The starting design is a 118-residue nanobody modelled against a bacterial inositol monophosphatase sequence, possibly a single domain of the protein. It lays its CDR3 loop along the target's strands, with CDR1 and CDR2 resting on a neighbouring helix and loop. Nothing here comes from measurement: every structure and outcome is predicted.

Target: MSTTGSQPSQSSEPTQLLHLVFGGELTSLEGITFRDLSKLDIVGIFPDYASAAMAWKAKAQQTVDSALTRYFIVHLHKLLQP

Starting design: QVQLQESGGGLVQPGGSLRLSCAASGSIFSFDRVGWYRQVPGKERELVATIYSGGGTYFADSARGRFTISRGNAKNTVYLQMNNLKPEDTAVYYCWSLGDPESPEPTWGQGTQVTVSS

Residues are numbered sequentially along each chain, not by an antibody scheme. In CDR3, P101 nestles against target W56, F72 and I73, E102 hydrogen-bonds to target Y49 and H75, and the loop's backbone bonds to target R70. R33 of CDR1 reaches the backbone of target A67 and T69, while Y52 and Y58 of CDR2 cover target V64 and A67. Each round swaps binder residues in the parent, the best design so far.

Round 1. Where does D32G+E102I stand relative to the parent in binding the target?

Prediction: Behind it. The variant has no reliable placement. Glycine lacks the side chain that D32 lays against target W56, and isoleucine cannot make E102's hydrogen bonds to target Y49 and H75. Either loss could be responsible.

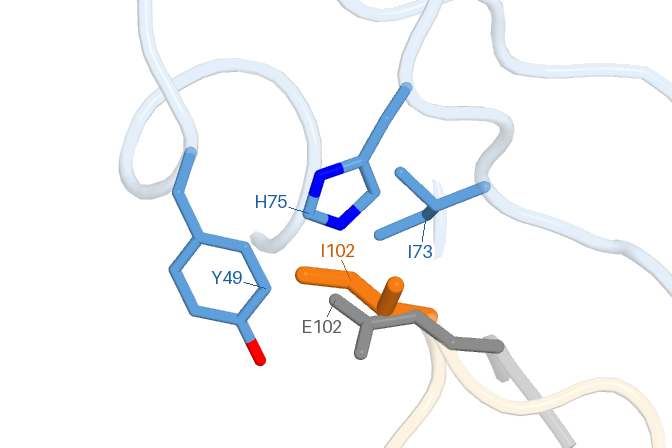
E102I beside target Y49, I73 and H75, with the old side chain gray, the new one orange and target residues blue. Each close-up shows one of several predicted models, with close polar atoms joined by dashes; some don't hold up in repeat predictions, and the text doesn't count them.

Round 2. Is D100G+P104I a stronger or weaker binder than the parent?

Prediction: Stronger, so it becomes the parent. I104 keeps the backbone bond to target R70 and extends its packing from target I32 to G31. G100 gives up its bond to R70, and framework W108 leaves target E30. Broader nonpolar contact may outweigh these losses, though neither swap is tested alone.

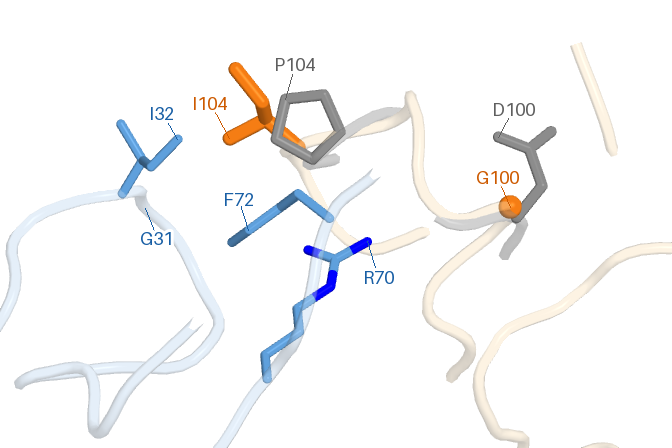
P104I and D100G near target G31, I32, R70 and F72.

Round 3. Is the D32F version a better binder than the parent?

Prediction: No, it is poorer. In this parent, D32 forms a salt bridge with target R70. Phenylalanine keeps the contact with target W56 and adds A60, but the bridge goes, as does L98's contact with target L29. Charge pairing seems worth more here than extra bulk.

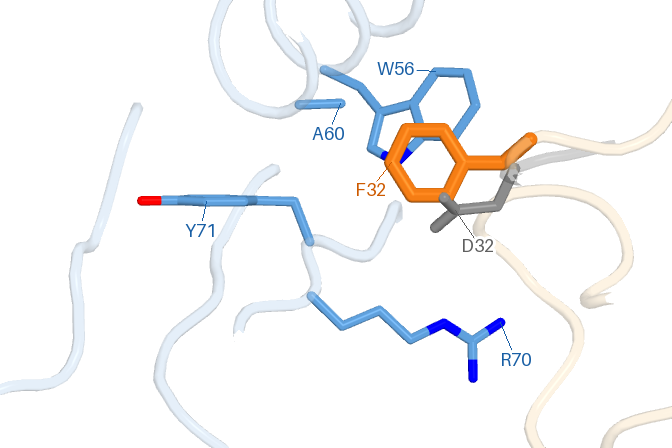
D32F among target W56, A60, R70 and Y71.

Round 4. How does F31I+R33Y compare with the parent?

Prediction: Far behind, with no dependable binding arrangement. In CDR1, F31 only grazes target W56, whereas R33 bonds to the backbone of target A67 and T69. That makes the arginine the likelier loss, though the pair cannot settle it.

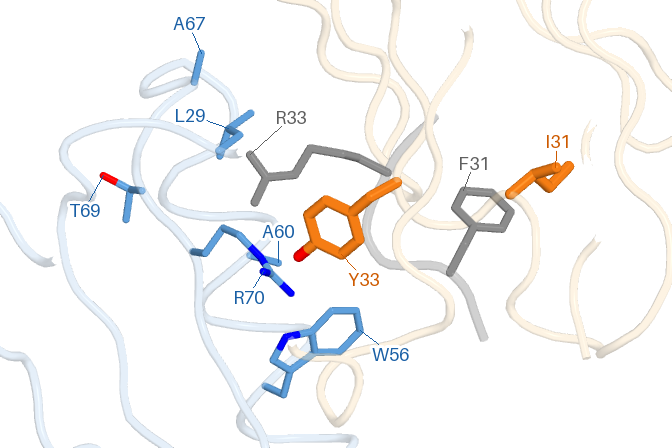
R33Y and F31I with target L29, W56, A60, A67, T69 and R70.

Round 5. Does Y52V+Y58M bind more strongly or more weakly than the parent?

Prediction: More weakly. V52 still meets target V64, and M58 still meets target A67. Broad aromatic rings may cover this loop better, but the retained contacts do not explain the drop.

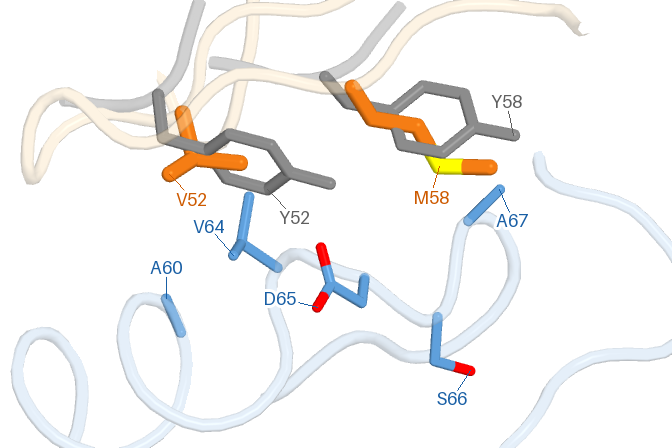
Y52V and Y58M along target A60, V64, D65, S66 and A67.

Round 6. Does R33V+Y58R make a better binder than the parent?

Prediction: No, a far poorer one, whose position on the target is uncertain. Valine's side chain cannot supply R33's hydrogen bonds, and arginine puts a charge where Y58 lies on the small, nonpolar target A67. Both could hurt.

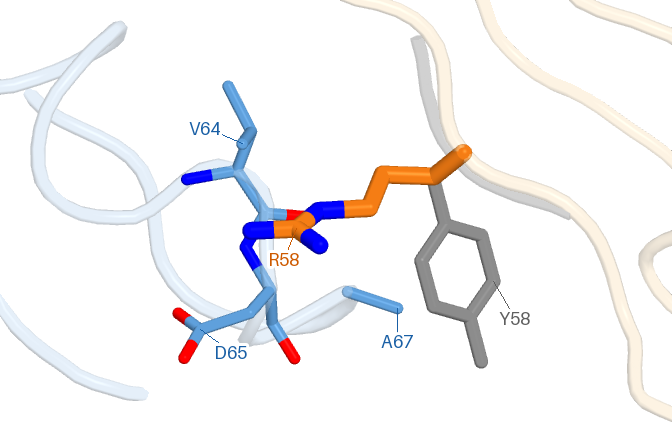
Y58R near target V64, D65 and A67, with the variant laid onto the earlier design's pose.

Round 7. Where does P101E stand against the parent?

Prediction: Far behind. No trustworthy pose emerges. P101 fits against target W56, F72 and I73 and pairs with the backbone of I73. A flexible, charged glutamate probably suits neither these hydrophobic neighbours nor the loop shape that proline holds.

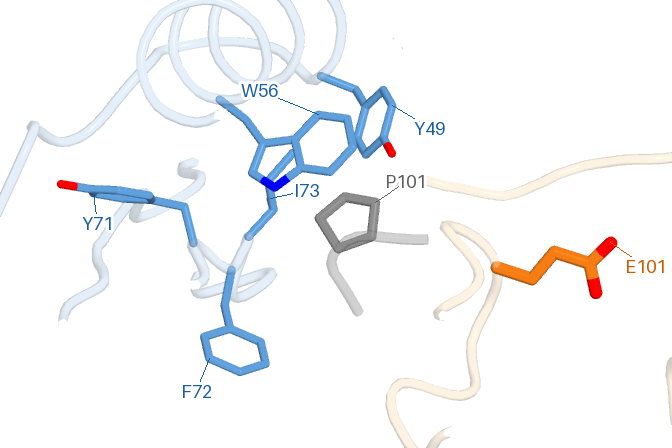
P101E near target Y49, W56, Y71, F72 and I73, with the variant overlaid on the earlier design's pose.

Round 8. Is D32F+Y52F+G54H+W96I stronger or weaker than the parent?

Prediction: Weaker. F32, F52 and I96 keep their target partners W56, V64 and L29, while H54 trades a backbone bond to target Q61 for packing. Binder R45 gains a salt bridge to target E30, but the bridge from position 32 to target R70 disappears. D32F is already unfavorable alone and may account for the result.

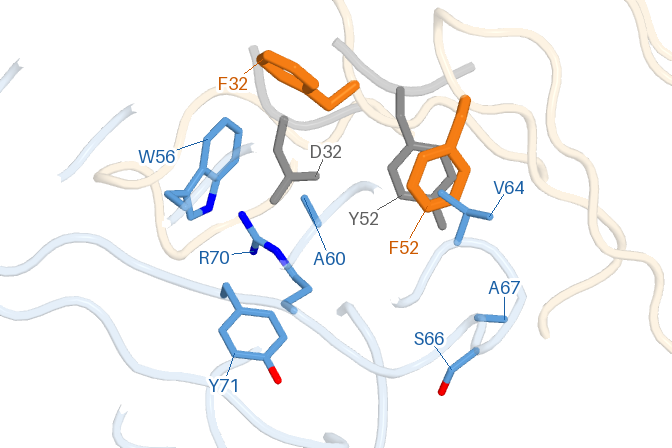
Y52F and D32F with target W56, A60, V64, S66, A67, R70 and Y71.

Round 9. Does Y52L+P101S improve on the parent?

Prediction: No, it is far poorer. L52 touches target A60 as well as V64. S101 keeps proline's neighbours but loses the backbone bond to target I73, while E102 releases target Y49 and I104 loses its bond to target R70. This suggests a loosened CDR3, although Y52L may contribute.

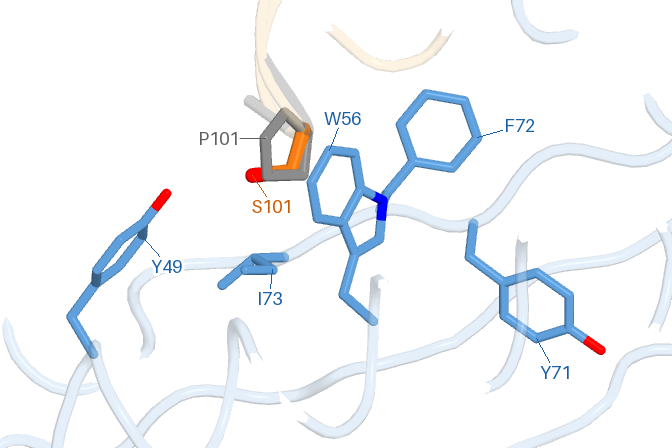
P101S beside target Y49, W56, Y71, F72 and I73.

Round 10. Where does P101W fall relative to the parent?

Prediction: Far behind. Tryptophan leaves target W56 and F72, loses the backbone pairing with I73, and lies against target Y49 and H75, while E102 loses hold of Y49. With acidic, small and bulky replacements all faring badly, proline's compact, rigid shape appears to be what fits.

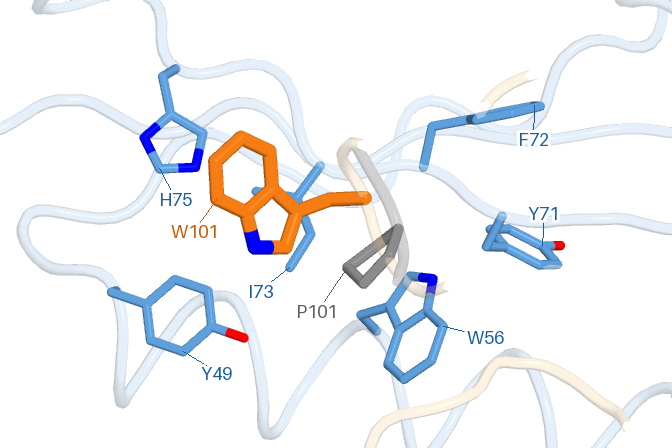
P101W among target Y49, W56, Y71, F72, I73 and H75.

Round 11. Is S103T a stronger or weaker binder than the parent?

Prediction: Neither, about on par, and the parent stays. This CDR3 position bonds to target R70 through its backbone, which threonine does just as serine does.

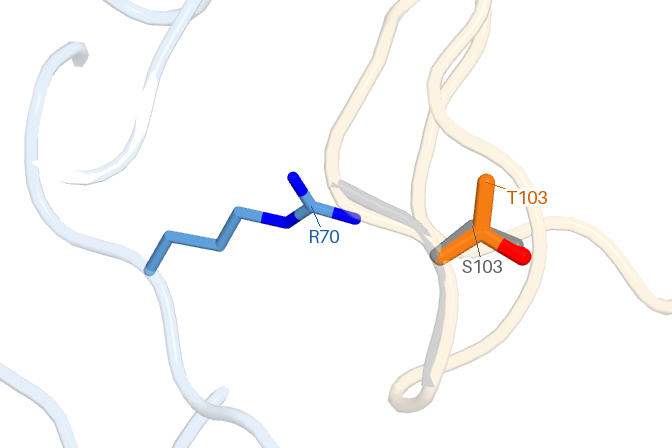
S103T next to target R70.

Round 12. Is the R33Q version better than the parent?

Prediction: No, it is far poorer and cannot be placed with confidence. This lone swap shows that R33 matters, despite sitting near the like charge of target R70. Glutamine, like tyrosine and valine, presumably lacks the long, charged hydrogen-bond donor needed for the backbone of target A67 and T69.

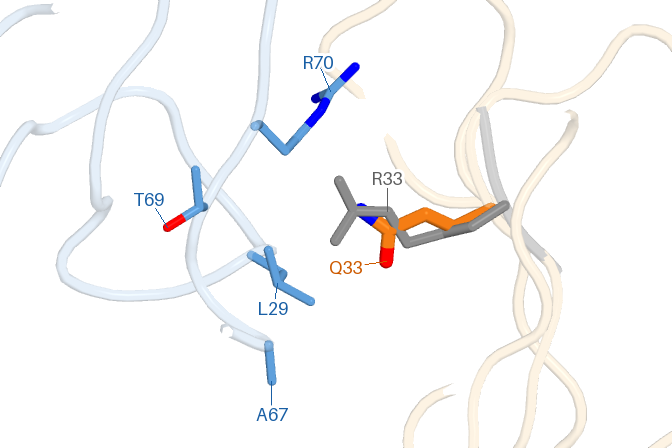
R33Q near target L29, A67, T69 and R70.

Round 13. Where does G99P stand relative to the parent?

Prediction: Ahead, and it is carried forward. G99 hardly meets target R70, whereas P99 bonds to it through the backbone, and binder R33 no longer crowds that arginine. Proline may stiffen CDR3 in a shape that presents its carbonyl well.

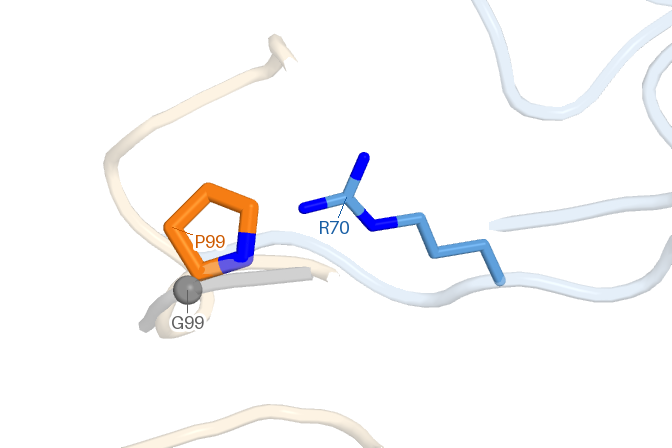
G99P beside target R70.

Round 14. Does L98K bind more strongly or more weakly than the parent?

Prediction: Far more weakly, and the nanobody sits differently. L98 lies against target L29 and R70, but lysine finds no lasting contact. A positive charge is probably unwelcome between a leucine and an arginine.

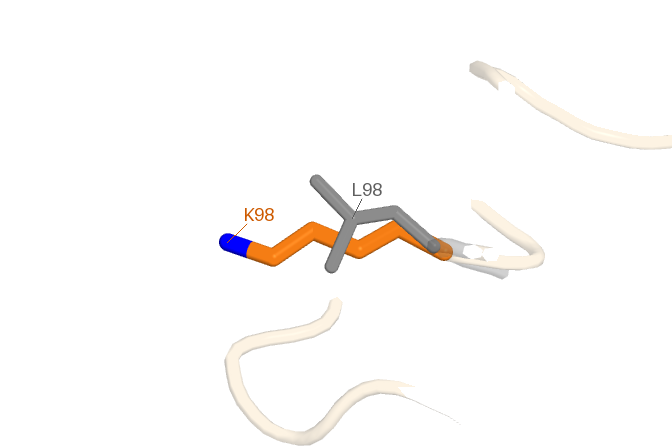
L98K, with the old binder laid onto the new pose and no target residue close enough to draw.

Round 15. Is G56L a better binder than the parent?

Prediction: No, they are on par, so the swap is set aside. In CDR2, G56 only brushes target V64, while leucine settles against both Q61 and V64. The added contact brings no clear benefit.

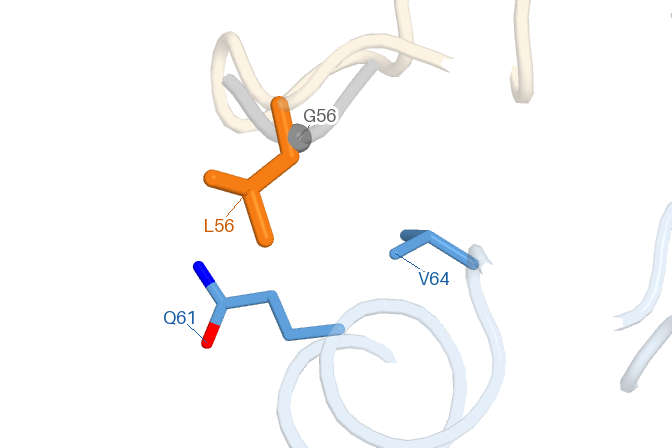
G56L with target Q61 and V64.

Round 16. How does S53R stand against the parent?

Prediction: Level with it, so the parent stays. S53 of CDR2 skims target W56 and K57, and arginine leans on W56. Any gain may be offset by placing a positive charge near that lysine.

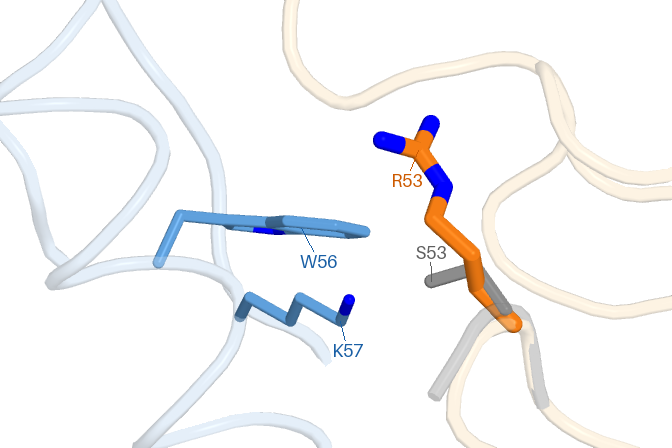
S53R near target W56 and K57.

Round 17. Is Y52H+G56L+S103Y+E105S stronger or weaker than the parent?

Prediction: Stronger, and all four swaps are kept. H52 stays on target V64, L56 covers target Q61 and V64, and binder Y58 now reaches V64 too. Y103 retains the backbone bond to target R70, and position 105 makes no steady contact before or after. Fuller coverage of V64 may help, but G56L alone is neutral and no single swap can take the credit.

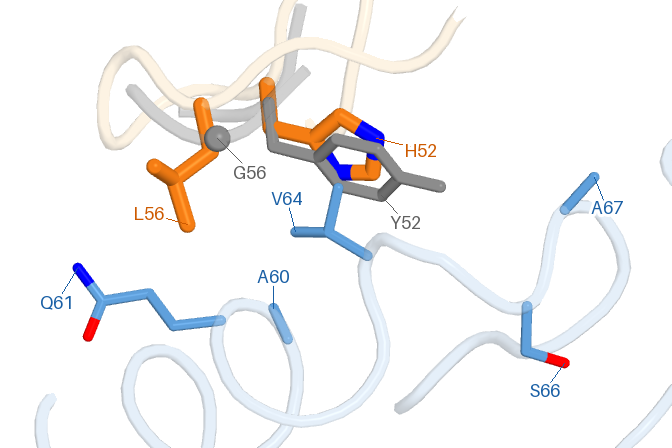
Y52H and G56L around target A60, Q61, V64, S66 and A67.

Round 18. Does Y58R+P99S make a better binder than the parent?

Prediction: No, a far poorer one. Y58 spans target V64, D65 and A67, which arginine only skims. S99 loses proline's bond to target R70, although G100 picks one up. L56 also leaves target Q61, and W108 leaves target E30. Both loops seem to loosen, and the blame cannot be divided.

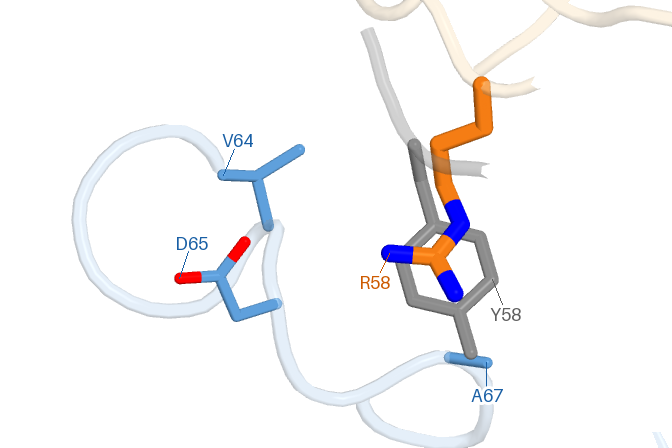
Y58R beside target V64, D65 and A67.

The best design overall comes from round 17 and carries Y52H+G56L+G99P+D100G+S103Y+P104I+E105S. It has a confidently modelled interface and is predicted to bind far better than the start.

Final design: QVQLQESGGGLVQPGGSLRLSCAASGSIFSFDRVGWYRQVPGKERELVATIHSGGLTYFADSARGRFTISRGNAKNTVYLQMNNLKPEDTAVYYCWSLPGPEYISPTWGQGTQVTVSS

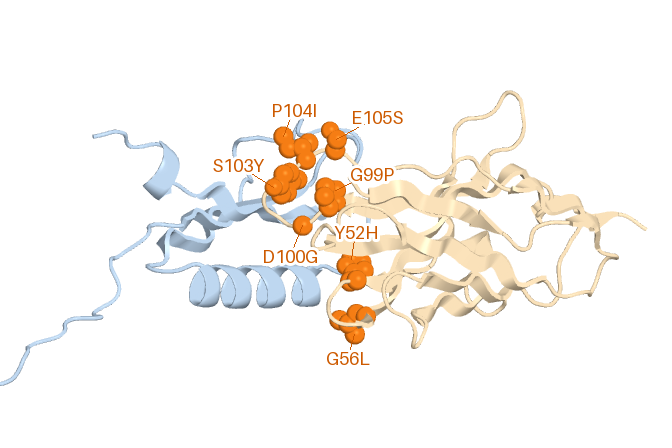
The whole final complex, with the target pale blue, the binder pale orange and the side chains that differ from the start as orange spheres.

For this target, the predictions favor a CDR3 shaped by proline: P101 against target W56, F72 and I73, and P99 helping the backbone engage target R70. They favor nonpolar L98 near target L29, and the best design pairs G100 with nonpolar I104 on target G31 and I32. E102 supplies hydrogen bonds to target Y49 and H75, though its share is never isolated, and position 103 tolerates varied side chains.

In CDR1, the predictions favor an acid at 32 for target R70 and arginine at 33 for the backbone of target A67 and T69. In CDR2, they lean toward rings at 52 and 58 over target V64 and A67, with room for leucine at 56. They argue against replacing R33 or P101, trading D32's salt bridge for bulk, or putting a positive charge at 98 and probably at 58.